Designing a minibinder against an Ada metal-binding domain-containing protein

The target is an Ada metal-binding domain-containing protein from Actinomycetes.

Target sequence: MIPSREVCLRAVASRDARFDGEFFTAVATTGIYCRPSCPALTPRPENTAFYPTAAAAQDAGFRACRRCRPDTVPGSAAWDVRADT

Starting binder: SSLYKKLDRALSDYFSGKASTPQTAMAILEDIFMGGNFSEKDRIELLRIGRKQKKLALKNPKKYKEFIKKLEAYAENFNLPGIKELLAIFKQ

All structures and outcomes here come from computation, and none from experiment.

Is this binder improved by E30W/F78M? It appears not; predicted binding worsens sharply. In the starting binder, E30 on helix 2 forms a salt bridge with target R63, while the loop residue F78 rests against target T30, I32, C34, A40 and L41. The variant cannot be placed reliably on the target. Losing the charge, the ring or both could be responsible, and the starting design remains the parent sequence.

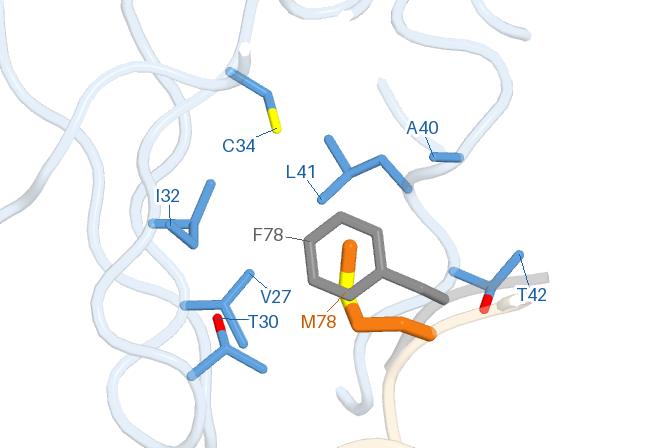
Binder F78M near target I32, C34, A40 and L41, with the old side chain gray, the new one orange and target residues blue. The close-ups each come from a single predicted structure, whose polar contacts are dashed; the text follows the consensus of the predictions, so the two can differ.

After P22V/M34F, does binding go down? No, it is predicted to rise greatly. Both positions lie on helix 2, but 22 makes no lasting target contact before or after. Binder M34 touches target I32, whereas F34 also reaches C65 and R67. Binder F78 gains contact with target V27 and a backbone hydrogen bond to T42. The broad, rigid ring at 34 plausibly fills this surface better, though V22 may contribute. Both mutations enter the parent sequence.

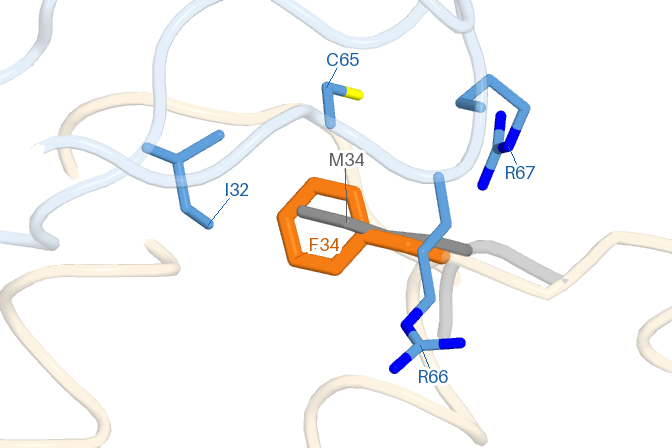
Binder M34F beside target I32, C65, R66 and R67.

Would you call D31W/F34W/N77Q beneficial, detrimental or neutral? Strongly detrimental, by prediction, and the parent sequence stands. Binder D31 on helix 2 normally pairs with target R66, and binder N77 on helix 4 hydrogen-bonds to target T29, T42, R44 and N47. No dependable complex emerges. Three larger side chains may crowd the interface, and tryptophan cannot replace a salt bridge.

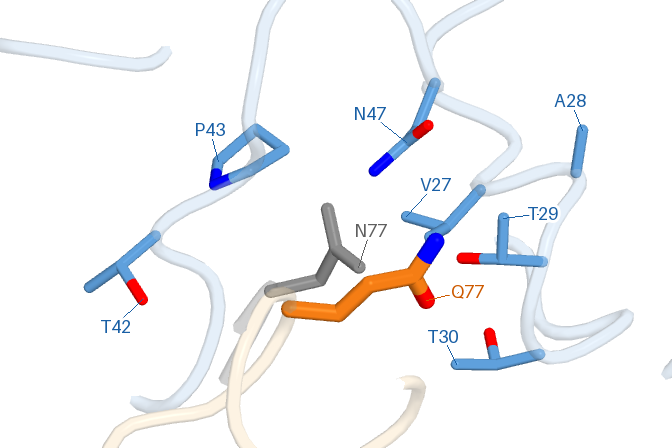
Binder N77Q, overlaid on the parent's pose, near target V27, T29, T42 and N47.

Does A19S/F34M improve the binder? It appears not; modelled binding is much weaker, so neither mutation is kept. Loop position 19 has no stable target contact either way. The restored methionine touches target I32, C65 and R66 but misses R67, and binder F78 loses its recent contacts with target V27 and T42. Since binder V22 is still present, this reversal strengthens the case for phenylalanine at 34.

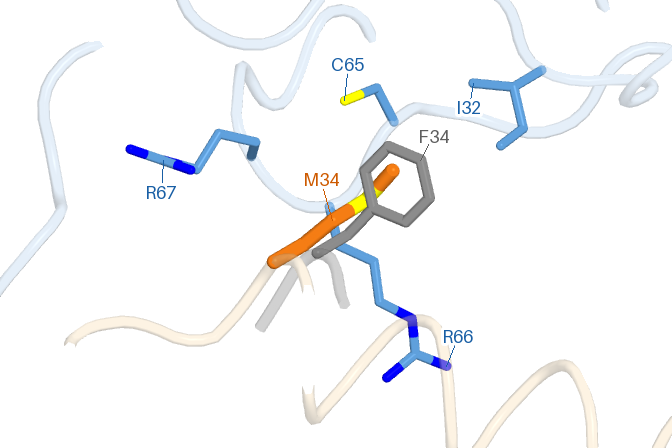
Binder F34M beside target I32, C65, R66 and R67.

Does binding fall after A73S/F78Q/N79V? Yes, it is predicted to fall steeply. In the parent sequence, which stays, A73 on helix 4 touches target T29, and the loop residue N79 shares a backbone hydrogen bond with target A40. The variant finds no convincing placement. Polar glutamine seems ill suited to the largely nonpolar patch under binder F78, although the other mutations may matter too.

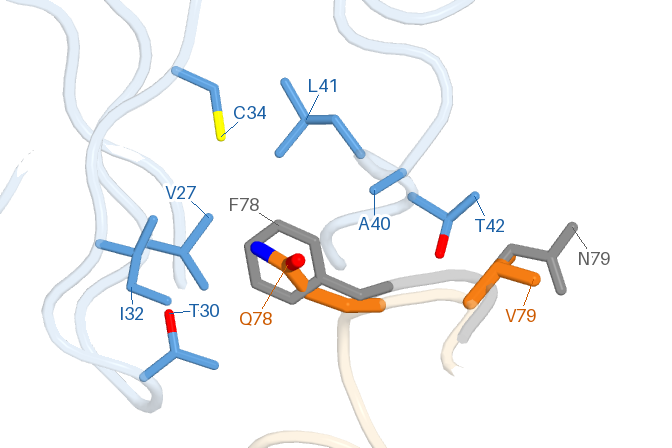
Binder F78Q/N79V near target I32, C34, A40 and T42.

Is Y74N/F78V beneficial, detrimental or neutral? Highly detrimental in the model, so it is dropped. Binder Y74 on helix 4 and F78 both lean on target T30 and I32. With the two rings replaced by smaller side chains, no trustworthy binding position is found, perhaps because too little of that surface is covered.

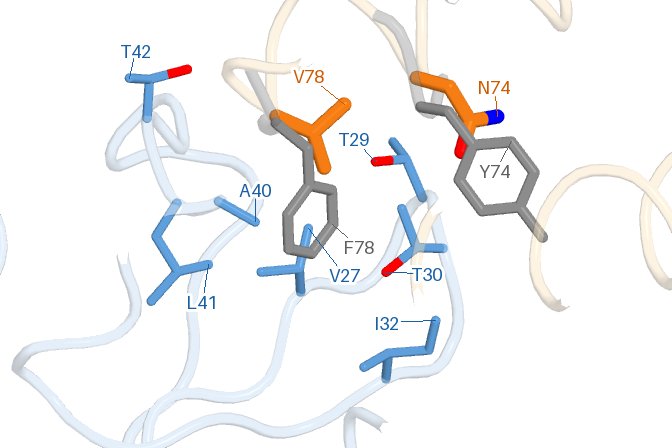
Binder Y74N/F78V near target T30, I32, A40 and L41.

Is the binder improved by G35S/E76Y? It appears so; predicted binding strengthens. Binder E76 on helix 4 only grazes target T42 and R44. Y76 lies against target R44, makes a backbone hydrogen bond to it and hydrogen-bonds to E46. Tyrosine plausibly fits because it offers arginine a flat face and glutamate a hydrogen-bond donor. On helix 2, S35 just brushes target R67, where glycine had no persistent contact.

Elsewhere, binder F34 gains target A40, while binder N77 gains target T30 but loses its packing with P43 and N47 and its bond to R44. The credit cannot be divided, and both mutations join the parent sequence.

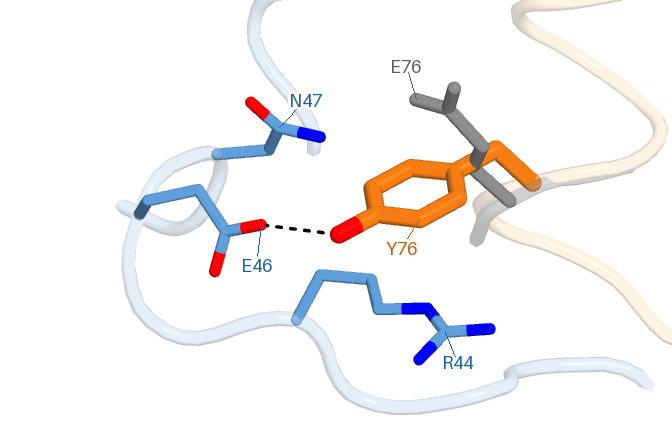
Binder E76Y beside target R44, E46 and N47.

After F33Y/F78L, does binding go down? Yes, the computed drop is large, and the pair is discarded. Binder F33 on helix 2 has no regular target partner, while F78 spans the patch around target I32 and A40. The variant has no reliable pose. Leucine is hydrophobic but lacks a flat ring, so shape may matter, though an indirect effect of Y33 is possible.

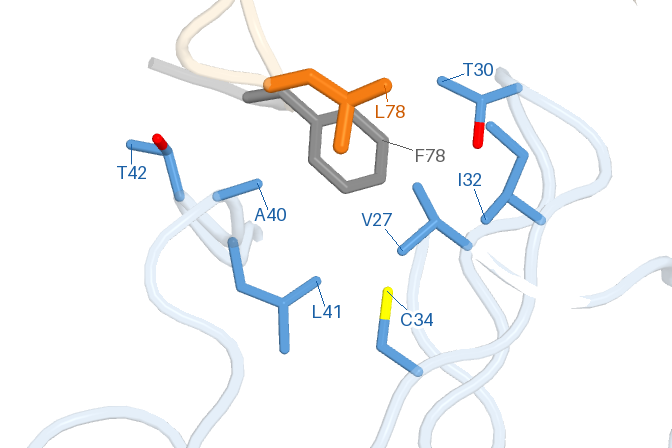
Binder F78L near target V27, I32, C34 and A40.

Which word fits E30D/F78L: beneficial, detrimental or neutral? Detrimental, by a wide predicted margin, so the parent sequence holds. Binder E30 now bridges to both R63 and R66 of the target, and aspartate keeps that charge on a shorter arm. Again no credible complex forms. Leucine at 78, shared with the previous trial, is the likelier culprit.

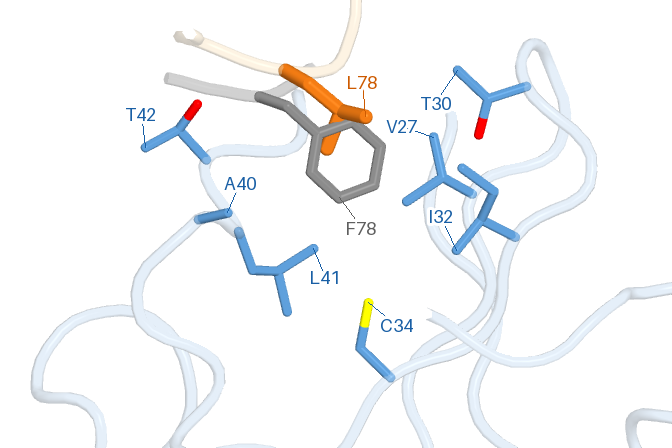
Binder F78L near target T30, I32, L41 and T42.

Does N77D/F78Y make a better binder? It appears not; predicted binding is far poorer, and neither mutation is retained. D77 keeps the hydrogen bonds to target T29, T42 and N47 and adds a salt bridge to R44. Y78, however, gives up target V27, T30, C34 and L41 while reaching C65, and binder F34 loses target I32, A40 and C65. The added hydroxyl may shift one ring and dislodge the other, outweighing the new charge pair.

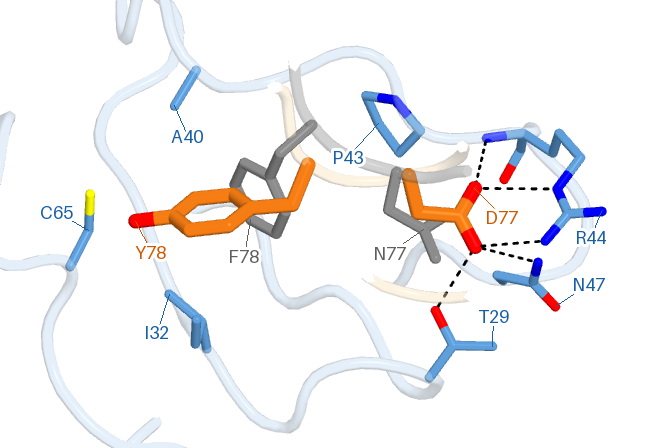
Binder N77D/F78Y near target T29, I32, R44 and C65.

Does binding weaken with E30Q/F34K/Y76F? Yes, it is expected to weaken greatly, and the parent sequence is unchanged. No secure pose is available to inspect. Still, glutamine cannot form salt bridges with target R63 and R66, lysine brings positive charge toward target R66 and R67, and phenylalanine lacks a hydroxyl to offer target E46. Any of these could contribute.

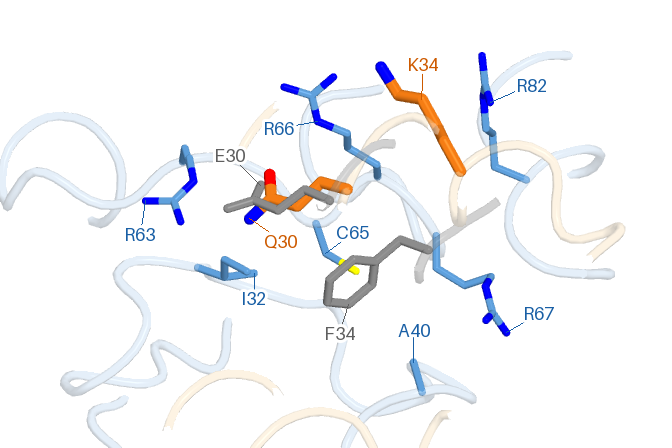
Binder E30Q/F34K, overlaid on the parent's pose, near target I32, R63, R66 and R67.

Would you judge F33R/F34H beneficial, detrimental or neutral? Severely detrimental, by prediction, so it is set aside. Binder F34 covers target I32, A40, C65, R66 and R67, while binder F33 has no consistent contact. The variant cannot be positioned with confidence. Histidine may be too small and polar for this site, and arginine adds charge near an already positive surface.

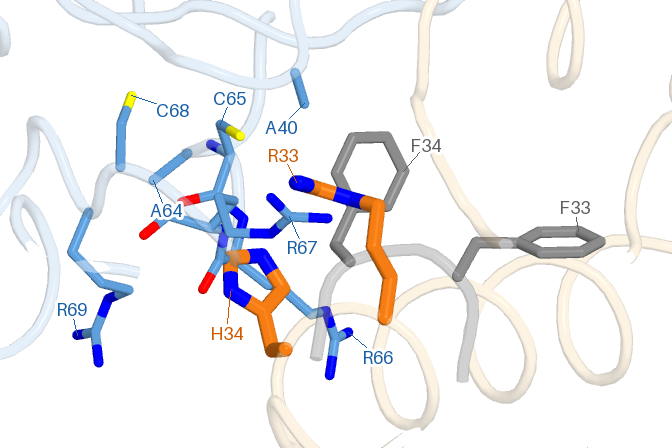
Binder F33R/F34H, overlaid on the parent's pose, near target A40, C65, R66 and R67.

Is the binder improved by F34E/N77F? It appears not; modelled binding deteriorates sharply, and the parent sequence stays. E34 forms a salt bridge with target R63 and bonds to the backbone of R66, but abandons I32, A40, C65 and R67. F77 keeps the backbone pairing with target T42 yet loses the hydrogen bonds to T29 and N47. Binder Y74 also loses its bond to target R63. The new salt bridge apparently cannot repay these losses.

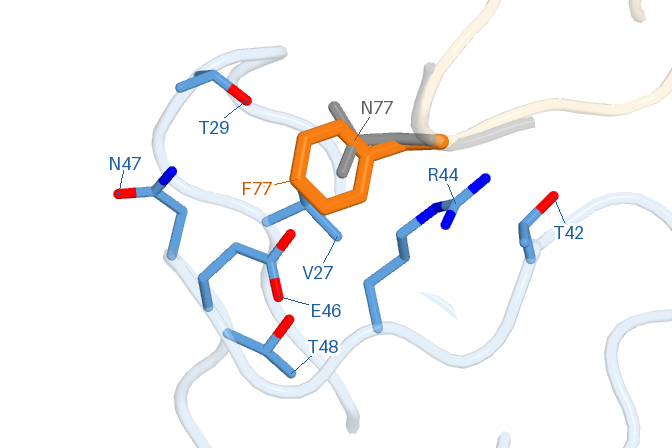
Binder N77F near target V27, T29, T42, R44 and N47.

After D31Q/N79P, does binding go down? Yes, a long way in the prediction, so both are left behind. Q31 still touches target R66 but forfeits the salt bridge. P79 touches target T42 and loses the backbone bond to A40, as expected of a residue with no amide hydrogen. Binder F34 also slips off target A40 and R67. Either mutation could drive the decline.

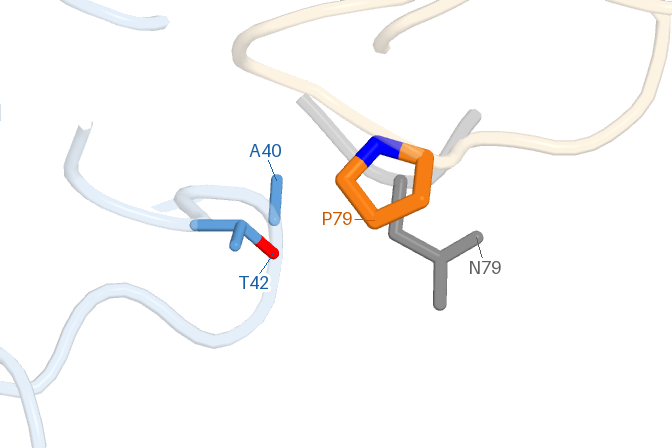
Binder N79P beside target A40 and T42.

Is A27D/E30D/N79R beneficial, detrimental or neutral? Beneficial, by prediction, and all three are carried forward. On helix 2, A27 skims target R66, and D27 skims both R63 and R66. D30 keeps the salt bridge to target R63 but now simply rests against R66, and binder Y74 gains contact with target I32. R79 preserves the backbone bond to target A40, although it approaches the like-charged target R15. Extra negative charge near R63 and R66 may help, but the contacts do not clearly explain the gain.

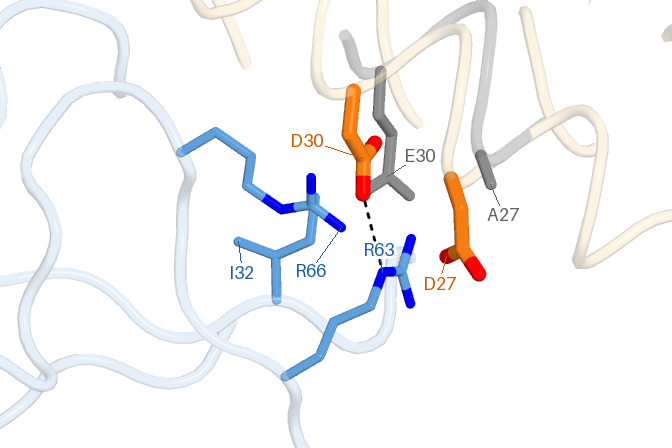
Binder A27D/E30D near target I32, R63 and R66.

Does F34Y/N37E improve the binder? It appears not; predicted binding is much worse, and neither mutation is adopted. The binder's loop residue N37 has no sustained target contact, whereas F34 sits among target I32, A40, C65, R66 and R67. The variant yields no dependable complex. That site may not accommodate a hydroxyl, though an effect of E37 cannot be excluded.

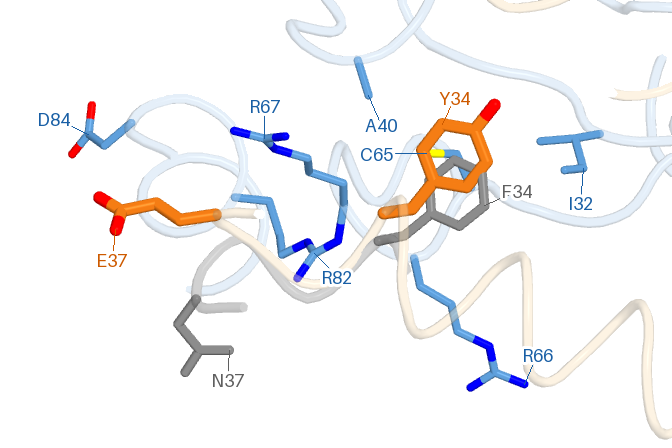
Binder F34Y/N37E near target I32, A40, C65 and R67.

The best design overall carries P22V/A27D/E30D/M34F/G35S/E76Y/N79R and is predicted to bind far better than the start, with a confidently modelled interface.

Final binder: SSLYKKLDRALSDYFSGKASTVQTAMDILDDIFFSGNFSEKDRIELLRIGRKQKKLALKNPKKYKEFIKKLEAYAYNFRLPGIKELLAIFKQ

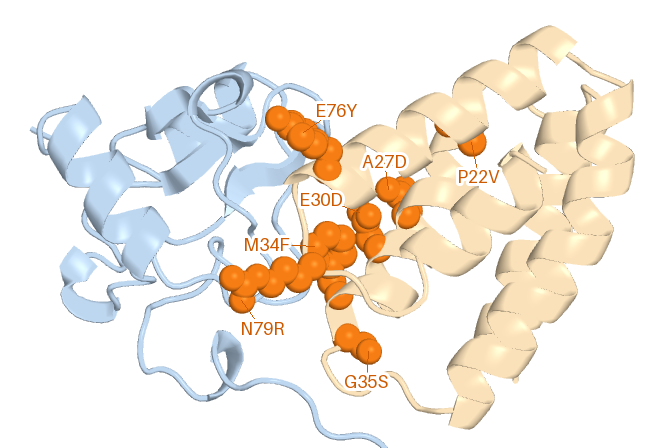
The final complex, with the target pale blue, the binder pale orange and side chains that differ from the start as orange spheres.

What does this target want from a binder? The predictions favor phenylalanines at binder positions 34 and 78, covering the surface around target I32 and A40, with binder A73 and Y74 alongside. They favor acidic side chains at binder 30 and 31, and perhaps 27, facing target R63 and R66. They also favor tyrosine at binder 76 against target R44 and E46, asparagine at 77 bonding to target T29 and N47, and a residue at 79 whose backbone can bond to target A40.

Because the mutations come in groups, each preference is an inference. With that caution, the predictions argue against replacing either phenylalanine, even with another aromatic residue, and against removing the charges at binder 30 and 31, enlarging 77 or putting proline at 79.